User: How can a nanobody grip a surface where greasy side chains lie among amides and charges of both signs? The target is a GCN5-related N-acetyltransferase from Bacilli.

Target sequence: MISFRNISRKDISKVSNLRMLLLNNPNSHYGSNNVEELNTIQNAFCDWLKINIENTNINIVISMNDEGVLTSMGIGIIDNRAPIKGSLSGKVGWISSLIVHPDFQNNGLGKETLAHLIEWFSEKSVNKITLQSTEHGEKLYEKMGFNKSIENTFIKEC

Starting nanobody: EVQLVESGGGLVQPGGSLTLSCAASGSNIILYNMAWYRQAPGKKRELVAGITARGSTDYMDSVKGRFTISRDNAKNSVYLQMNSLRAEDTAVYYCAAEDILREEPLLYWGQGTLVTVSS

Folding the sequences together gives this model.
Amino acid sequence: MISFRNISRKDISKVSNLRMLLLNNPNSHYGSNNVEELNTIQNAFCDWLKINIENTNINIVISMNDEGVLTSMGIGIIDNRAPIKGSLSGKVGWISSLIVHPDFQNNGLGKETLAHLIEWFSEKSVNKITLQSTEHGEKLYEKMGFNKSIENTFIKEC
Amino acid sequence: EVQLVESGGGLVQPGGSLTLSCAASGSNIILYNMAWYRQAPGKKRELVAGITARGSTDYMDSVKGRFTISRDNAKNSVYLQMNSLRAEDTAVYYCAAEDILREEPLLYWGQGTLVTVSS
């Protein structure tokens, strides 16, 4: 049986370990194949979790099985931006670090984790939600009501 | 569940070398911190060397500089290179795995491989 809940302080180590699977992909904008860089990123993420676990603009959803294994995670973030079409309050949701444990894939956990985050955004009156998808996630997000942006994203590294 | 099978043990003279292998199946070792333990007759099992899922290593003092732990995630295997072997290194060597995503600590063990260092 899989249960869903918000992160607690006892979960920080497990959550950071699961997120590292996403980061250990040199072809993704998240990741690296350099061990020292990966360790630095993981330590920064643990520090970020400690600061933000009680932040009401951040929701970190996890799932666990009956054996105490962490099976999925997802992060929802509320940004405060200038008002735009569809968000006169200026609140815009961002979903990141949506990952399912490799041994538990194809069991609907990605969809269910995403649904928990979307429900949280609704409870916060956030009606515009964005994310950056890999090719493998596109069908899920489209089924959940996301549309591809018509505008390109540009990134400058300084 | 991960299953671990050790190999490479045997009889070797003092000063010699051996390479132990630990082949994992049933799960991918990227999900585990891996370690080698040993147990000599009449003694408690002791940690010899560890390597985390991220690749950080640690060694017991008496083997530091002589033993090297490594992991090959593509082959789902962990190795212990043992150099400059001494009689006191005689023991059954066990591969162990600790699940990095489990809430409660749990070690999975292989069946062990015997290393005998004798003159």
């Amino acid at each position: 049986m899989i249960s869903f809940r918000n992160i607690s302080r006892k979960d920080i180590s497990k959550v950071s370990n699961l997120r590292m699977l996403l980061l250990n992909n040199p072809n993704s904008h998240y990741g690296s194949n350099n061990v020292e860089e990966l360790n630095t990123i993981q330590n920064a993420f643990c520090d970020w979790l400690k600061i933000n676990i009680e932040n009401t603009n951040i929701n970190i959803v996890i799932s666990m099985n009956d054996e105490g294994v962490l099976t999925s995670m997802g992060i929802g973030i509320i940004d405060n931006r200038a008002p735009i079409k569809g968000s006169l309050s200026g609140k815009v949701g961002w979903i990141s670090s949506l990952i399912v444990h490799p041994d538990f894939q194809n069991n609907g956990l990605g969809k269910e984790t995403l649904a928990h985050l979307i429900e949280w955004f609704s409870e916060k009156s956030v009606n515009k939600i964005t994310l950056q998808s890999t090719e493998h996630g596109e069908k899920l997000y489209e089924k959940m009501g996301f549309n591809k942006s018509i505008e390109n994203t540009f990134i400058k590294e300084c | 569940e991960v299953q671990l099978v050790e190999s490479g043990g045997g009889l070797v003279q003092p000063g010699g070398s051996l390479t132990l292998s630990c082949a994992a199946s049933g799960s991918n070792i990227i999900l585990y911190n891996m370690a080698w333990y040993r147990q000599a007759p009449g003694k408690k099992r002791e940690l010899v060397a560890g390597i985390t899922a991220r690749g950080s290593t640690d060694y017991m003092d008496s083997v530091k500089g002589r033993f090297t732990i490594s992991r090959d995630n593509a082959k789902n295997s962990v190795y212990l290179q043992m150099n400059s072997l001494r009689a006191e290194d005689t023991a059954v060597y066990y591969c162990a795995a600790e699940d990095i995503l489990r809430e409660e600590p749990l070690l999975y063990w292989g069946q062990g491989t015997l290393v005998t260092v004798s003159s």

Advisor: It has to cover nonpolar patches while giving partners to any polar groups it buries. Nothing here comes from an assay: all structures and effects on binding are computed predictions. Numbering is sequential along each chain, not by an antibody scheme.

At the start, the binder's CDR1 meets target L21, H101, P102 and D103, while CDR2 reaches target N39 and Q42. In CDR3, L101 and E103 form backbone hydrogen bonds with target L70 and G68. Each round makes replacements in the parent, the best design so far.

User: What does S56E+I100D do?

Advisor: It is predicted to diminish binding greatly. Binder S56 in CDR2 only grazes target N39, while I100 in CDR3 rests against target N17 and makes a backbone hydrogen bond to it. The variant has no reliable placement. Pulling new acids out of water may be costly, but neither replacement can be blamed alone.

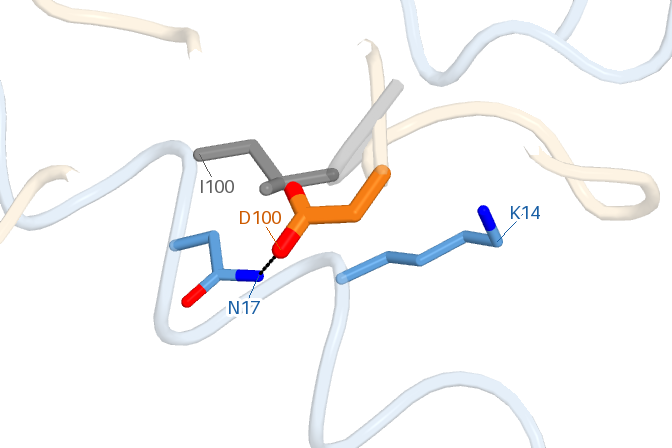
I100D near target K14 and N17, with the old side chain gray, the new one orange and target residues blue. Here and below, any dashes link polar atoms that lie close in one sampled model; the text goes by what most predictions agree on, which may be fewer bonds.

User: And R54N+R102N?

Advisor: This pair is predicted to be very damaging. In the parent, R54 in CDR2 hydrogen-bonds to target N39 and Q42, and R102 in CDR3 forms a salt bridge with target E67. Short, neutral asparagines probably cannot stand in for them, though no trustworthy pose shows this.

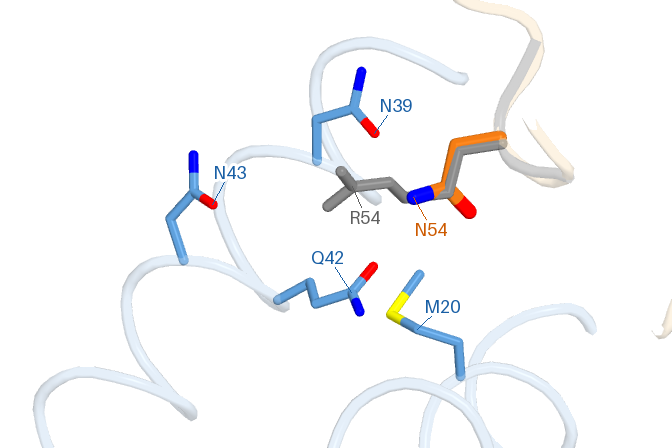
R54N laid onto the parent's pose, with target M20, N39, Q42 and N43.

User: What about R54G?

Advisor: Binding is predicted to diminish sharply. Binder R54 lies against the target amides it bonds to, whereas glycine offers no side chain and loosens the backbone. Either effect could explain why the variant finds no convincing pose.

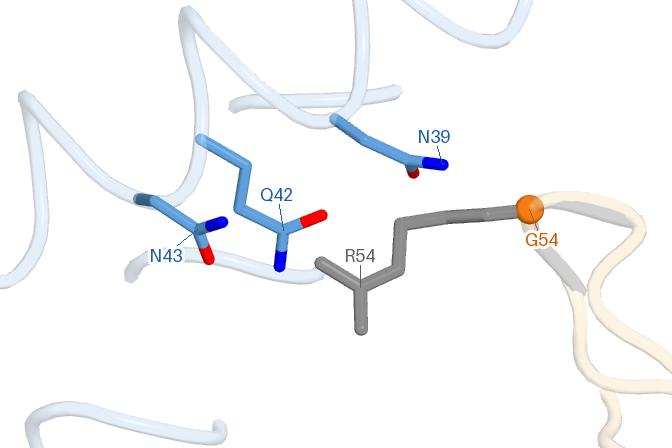
R54G laid onto the parent's pose, with target N39, Q42 and N43.

User: How does R54D fare?

Advisor: It is predicted to be damaging, though less so than glycine. Its placement is uncertain, but short, charged aspartate seems a poor substitute for arginine's reach across target N39 and Q42.

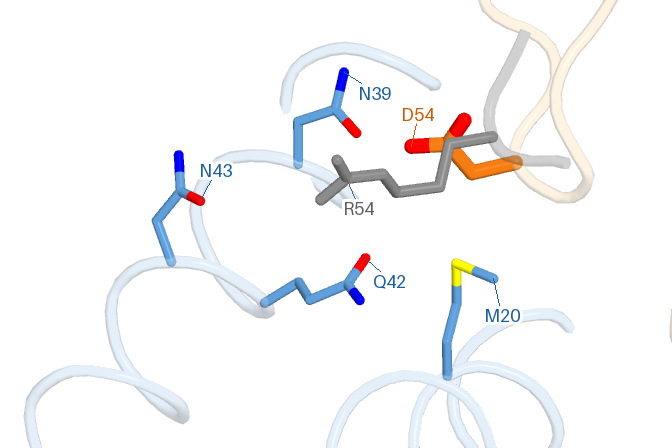
R54D near target M20, N39, Q42 and N43.

User: What happens with I30L in CDR1?

Advisor: The replacement is predicted to be tolerated, without gain, so the parent stays. Both isomers lean on target L21, apparently supplying similar nonpolar surface. Binder R54 also picks up contact with target M20, to no evident benefit.

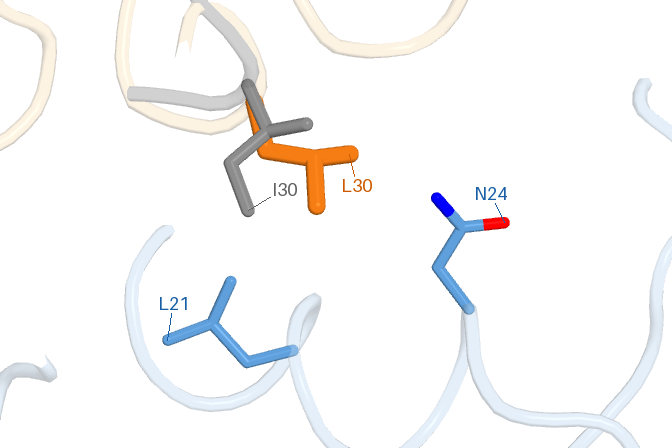
I30L beside target L21 and N24.

User: And S56N+R102D?

Advisor: Together they are predicted to diminish binding severely, and no dependable pose emerges. Binder S56 has little contact to lose, but R102 engages both the charge and the backbone of target E67. Aspartate could turn that attraction into repulsion, although this round does not isolate it.

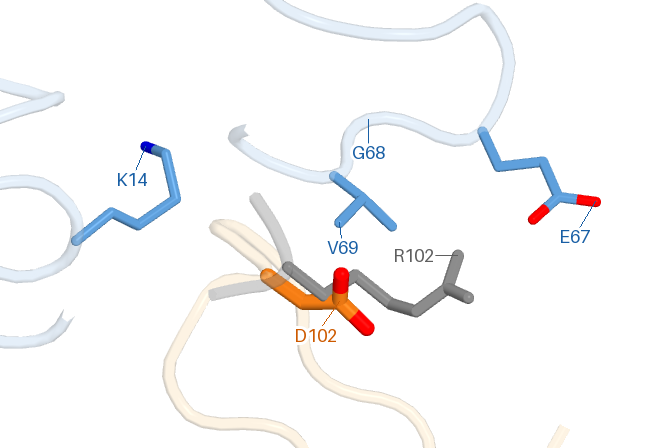
R102D laid onto the parent's pose, with target K14, E67, G68 and V69.

User: What does R54Y do?

Advisor: It is predicted to leave binding about unchanged, and is not kept. Tyrosine gives up arginine's hydrogen bonds to target N39 and Q42 and settles against target M20. Nonpolar contact may therefore compensate for polar bonds here.

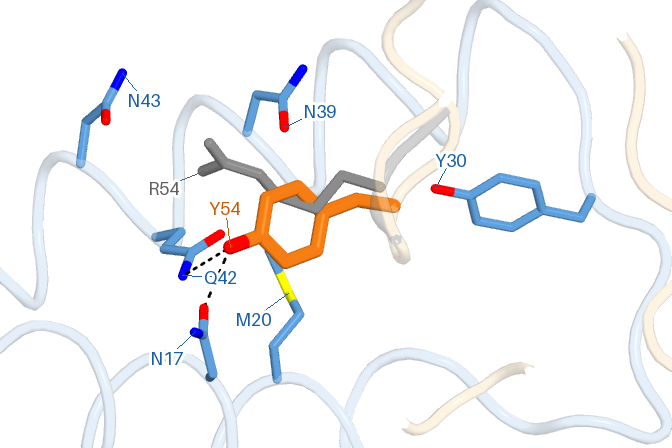
R54Y among target N17, M20, Y30, N39, Q42 and N43.

User: How about S27R?

Advisor: This is predicted to be highly damaging. Binder S27 in CDR1 hydrogen-bonds to target D103. Arginine might seem a natural partner for that acid, yet the variant cannot be placed reliably. Perhaps only a small donor fits the spacing.

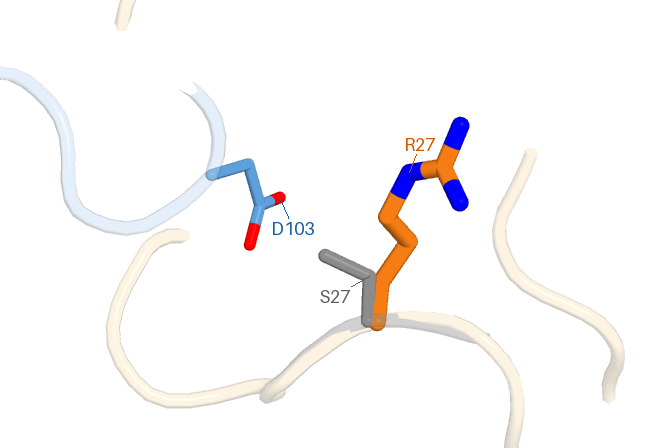
S27R laid onto the parent's pose, with target D103.

User: And R54G+E103D?

Advisor: The combination is predicted to diminish binding greatly. Binder E103 forms a salt bridge with target K10 and lies against K14 and G68. Aspartate might fall short, but the variant's pose is unresolved, and R54G alone already does severe harm, so the effect of E103D is unknown.

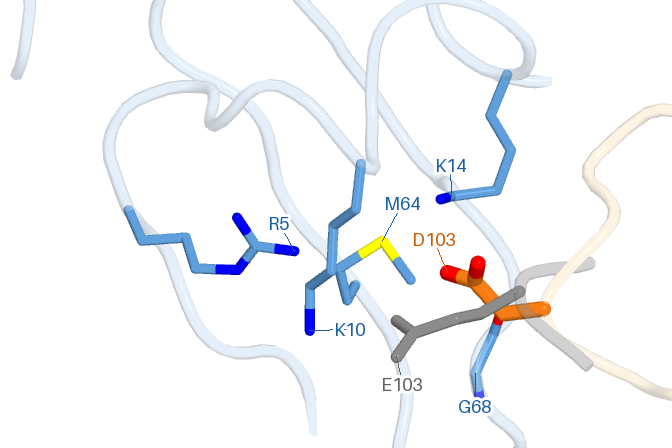
E103D laid onto the parent's pose, with target R5, K10, K14, M64 and G68.

User: What about R54L?

Advisor: It is predicted to boost binding, and this design becomes the parent. Leucine loses arginine's hydrogen bonds but still touches target N39 and Q42, and adds M20 and L38. This helical surface seems to reward a nonpolar side chain of moderate size, consistent with glycine and aspartate faring poorly and tyrosine only matching arginine.

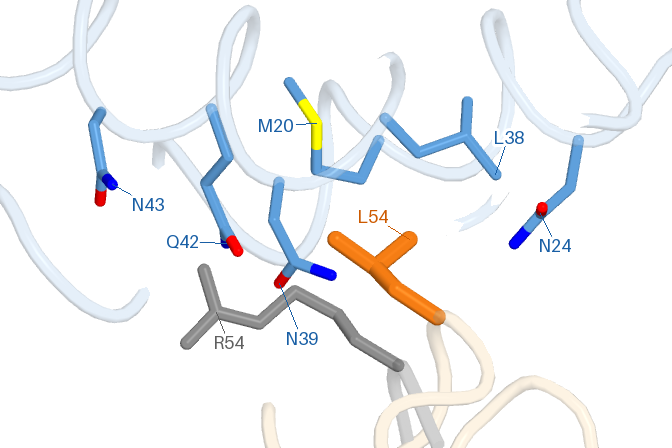
R54L among target M20, N24, L38, N39, Q42 and N43.

User: What does M34V do to this parent?

Advisor: It is predicted to be neutral and is not carried forward. Neither methionine nor valine at this CDR1 position keeps in contact with the target.

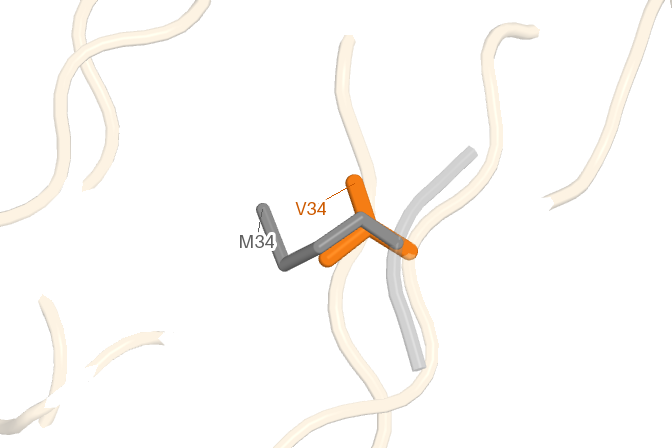
M34V, with no target residue close enough to draw.

User: And I100L?

Advisor: The swap is predicted to be tolerated, with no advantage, so I100 stays. Leucine preserves both the packing and the backbone hydrogen bond with target N17, suggesting that the exact branching matters little here.

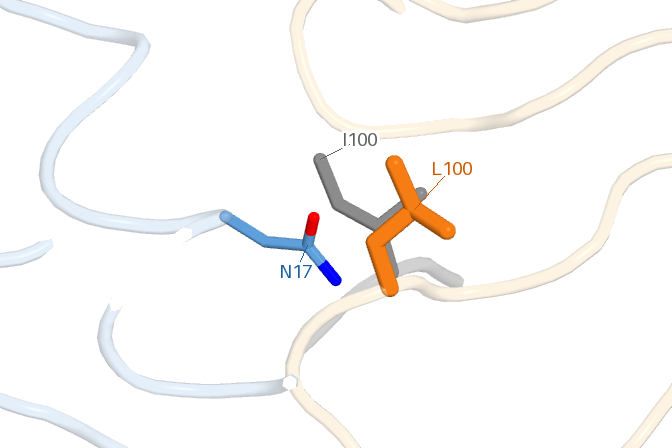
I100L beside target N17.

User: How does L31V+N33D fare?

Advisor: This CDR1 pair is predicted to be advantageous, and both replacements join the parent. Binder L31 touches target L21, H101 and P102; the smaller valine keeps H101 and P102. Binder position 33 has no lasting contact before or after.

Elsewhere, binder N28 gains a backbone hydrogen bond to target D103 and binder R102 meets target V69, while binder L54 leaves target N39. The loops may be settling differently, but neither replacement can take the credit alone.

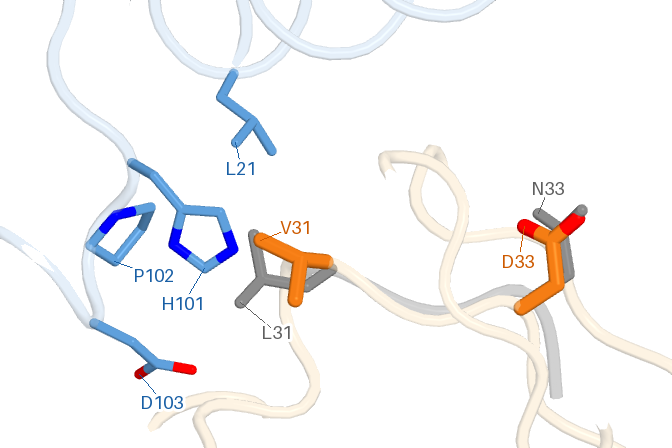
L31V+N33D with target L21, H101, P102 and D103.

User: What about L54Y?

Advisor: Binding is predicted to diminish, so leucine stays. In this parent, L54 rests on target M20. Tyrosine keeps that contact, reaches target Q42 and hydrogen-bonds to target N17. The added contacts do not explain the loss; possibly the rigid ring fits less comfortably.

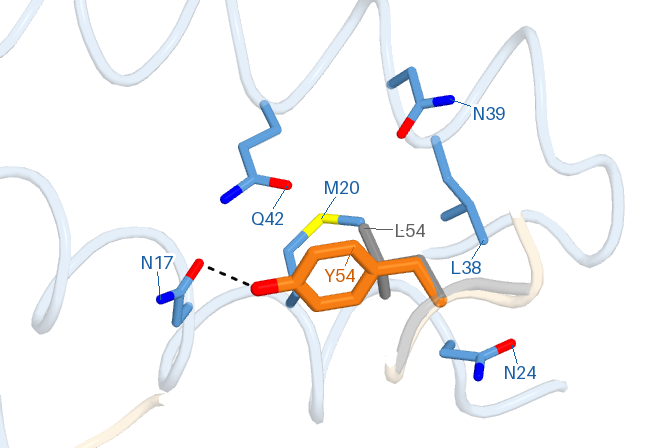
L54Y among target N17, M20, N24, L38, N39 and Q42.

User: And D99A?

Advisor: It is predicted to be damaging and is dropped. Binder D99 in CDR3 merely brushes target V69, and alanine makes no persistent contact. So little contact hardly explains the result, but aspartate might help shape the loop.

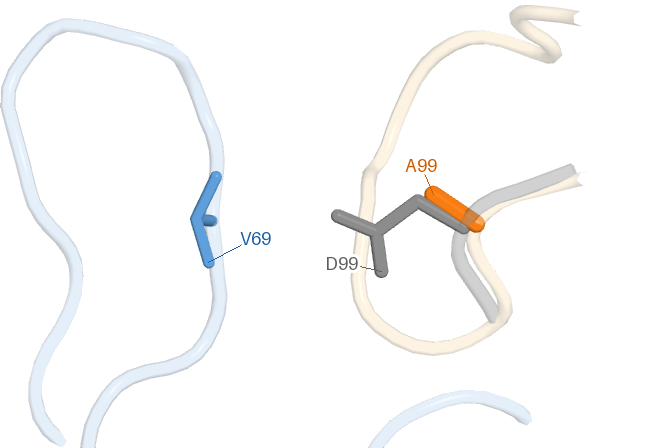
D99A near target V69.

User: What does I30L do on the current parent?

Advisor: Again it is predicted to be neutral, and I30 remains. Isoleucine here skims target L21 and P102, and leucine only L21, so little seems to be at stake between them.

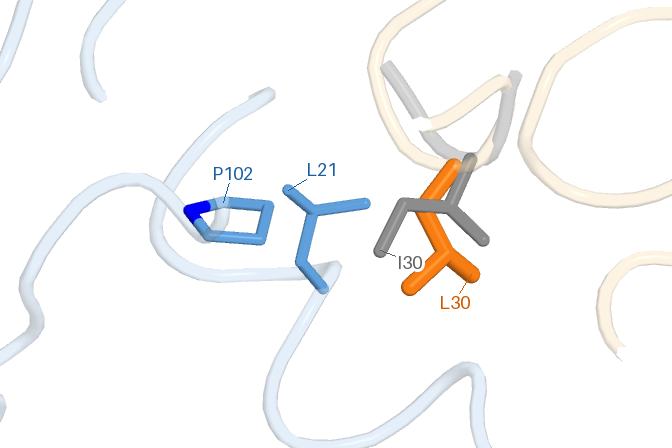
I30L near target L21 and P102.

User: And M34V on the current parent?

Advisor: This time it is predicted to boost binding, and it is kept. Binder position 34 still has no sustained target contact, but binder N28 now lies against target P102. Valine may adjust CDR1 from within. Since it is neutral before L31V+N33D, its benefit appears to depend on that background.

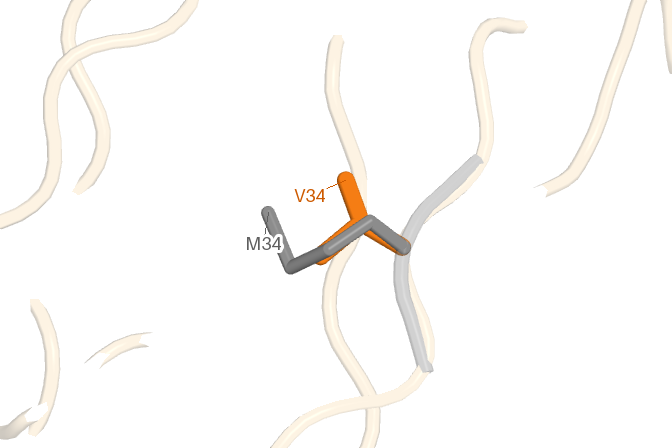
M34V, with no target residue near enough to be shown.

User: Which design comes out best overall?

Advisor: The one carrying L31V+N33D+M34V+R54L. It is predicted to bind far better than the start, with moderate confidence in the modelled interface.

Final nanobody: EVQLVESGGGLVQPGGSLTLSCAASGSNIIVYDVAWYRQAPGKKRELVAGITALGSTDYMDSVKGRFTISRDNAKNSVYLQMNSLRAEDTAVYYCAAEDILREEPLLYWGQGTLVTVSS

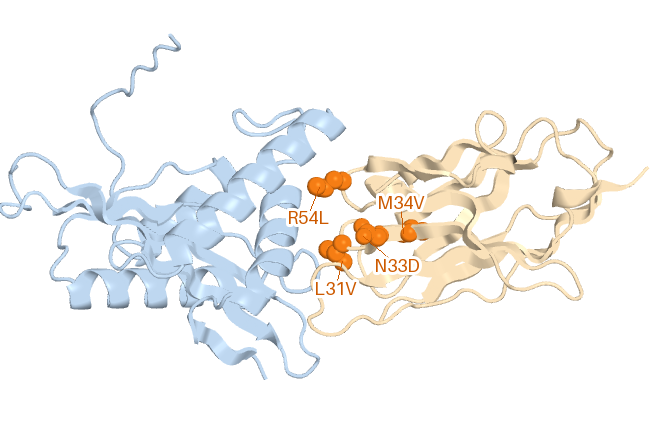
The whole final complex, with the target pale blue, the binder pale orange and side chains that differ from the start as orange spheres.

User: What does this target want from a binder?

Advisor: The predictions favor a medium-sized aliphatic side chain at binder position 54, where leucine ends up against target M20 and N24. In CDR1 they favor small, polar S27 and N28 bonding to target D103, with nonpolar I30 on target P102 and V31 on target L21, H101 and P102. V31 is supported only together with D33, and V34 only alongside both.

CDR3 keeps its starting residues. Isoleucine or leucine serves at position 100 against target N17. Nonpolar L101, never varied, nestles among target N17, L18, L70 and H101. R102 meets target V69 and the backbone of E67, and acidic E103 pairs with target K10.

The predictions argue against glycine or aspartate at binder position 54, tyrosine in place of L54, arginine at 27 and alanine at 99. An acid at 100 and the loss of R102 also look risky, though that evidence comes only from paired replacements. Overall, they favor well-fitted nonpolar contact in CDR2 while preserving the polar anchors of CDR1 and CDR3.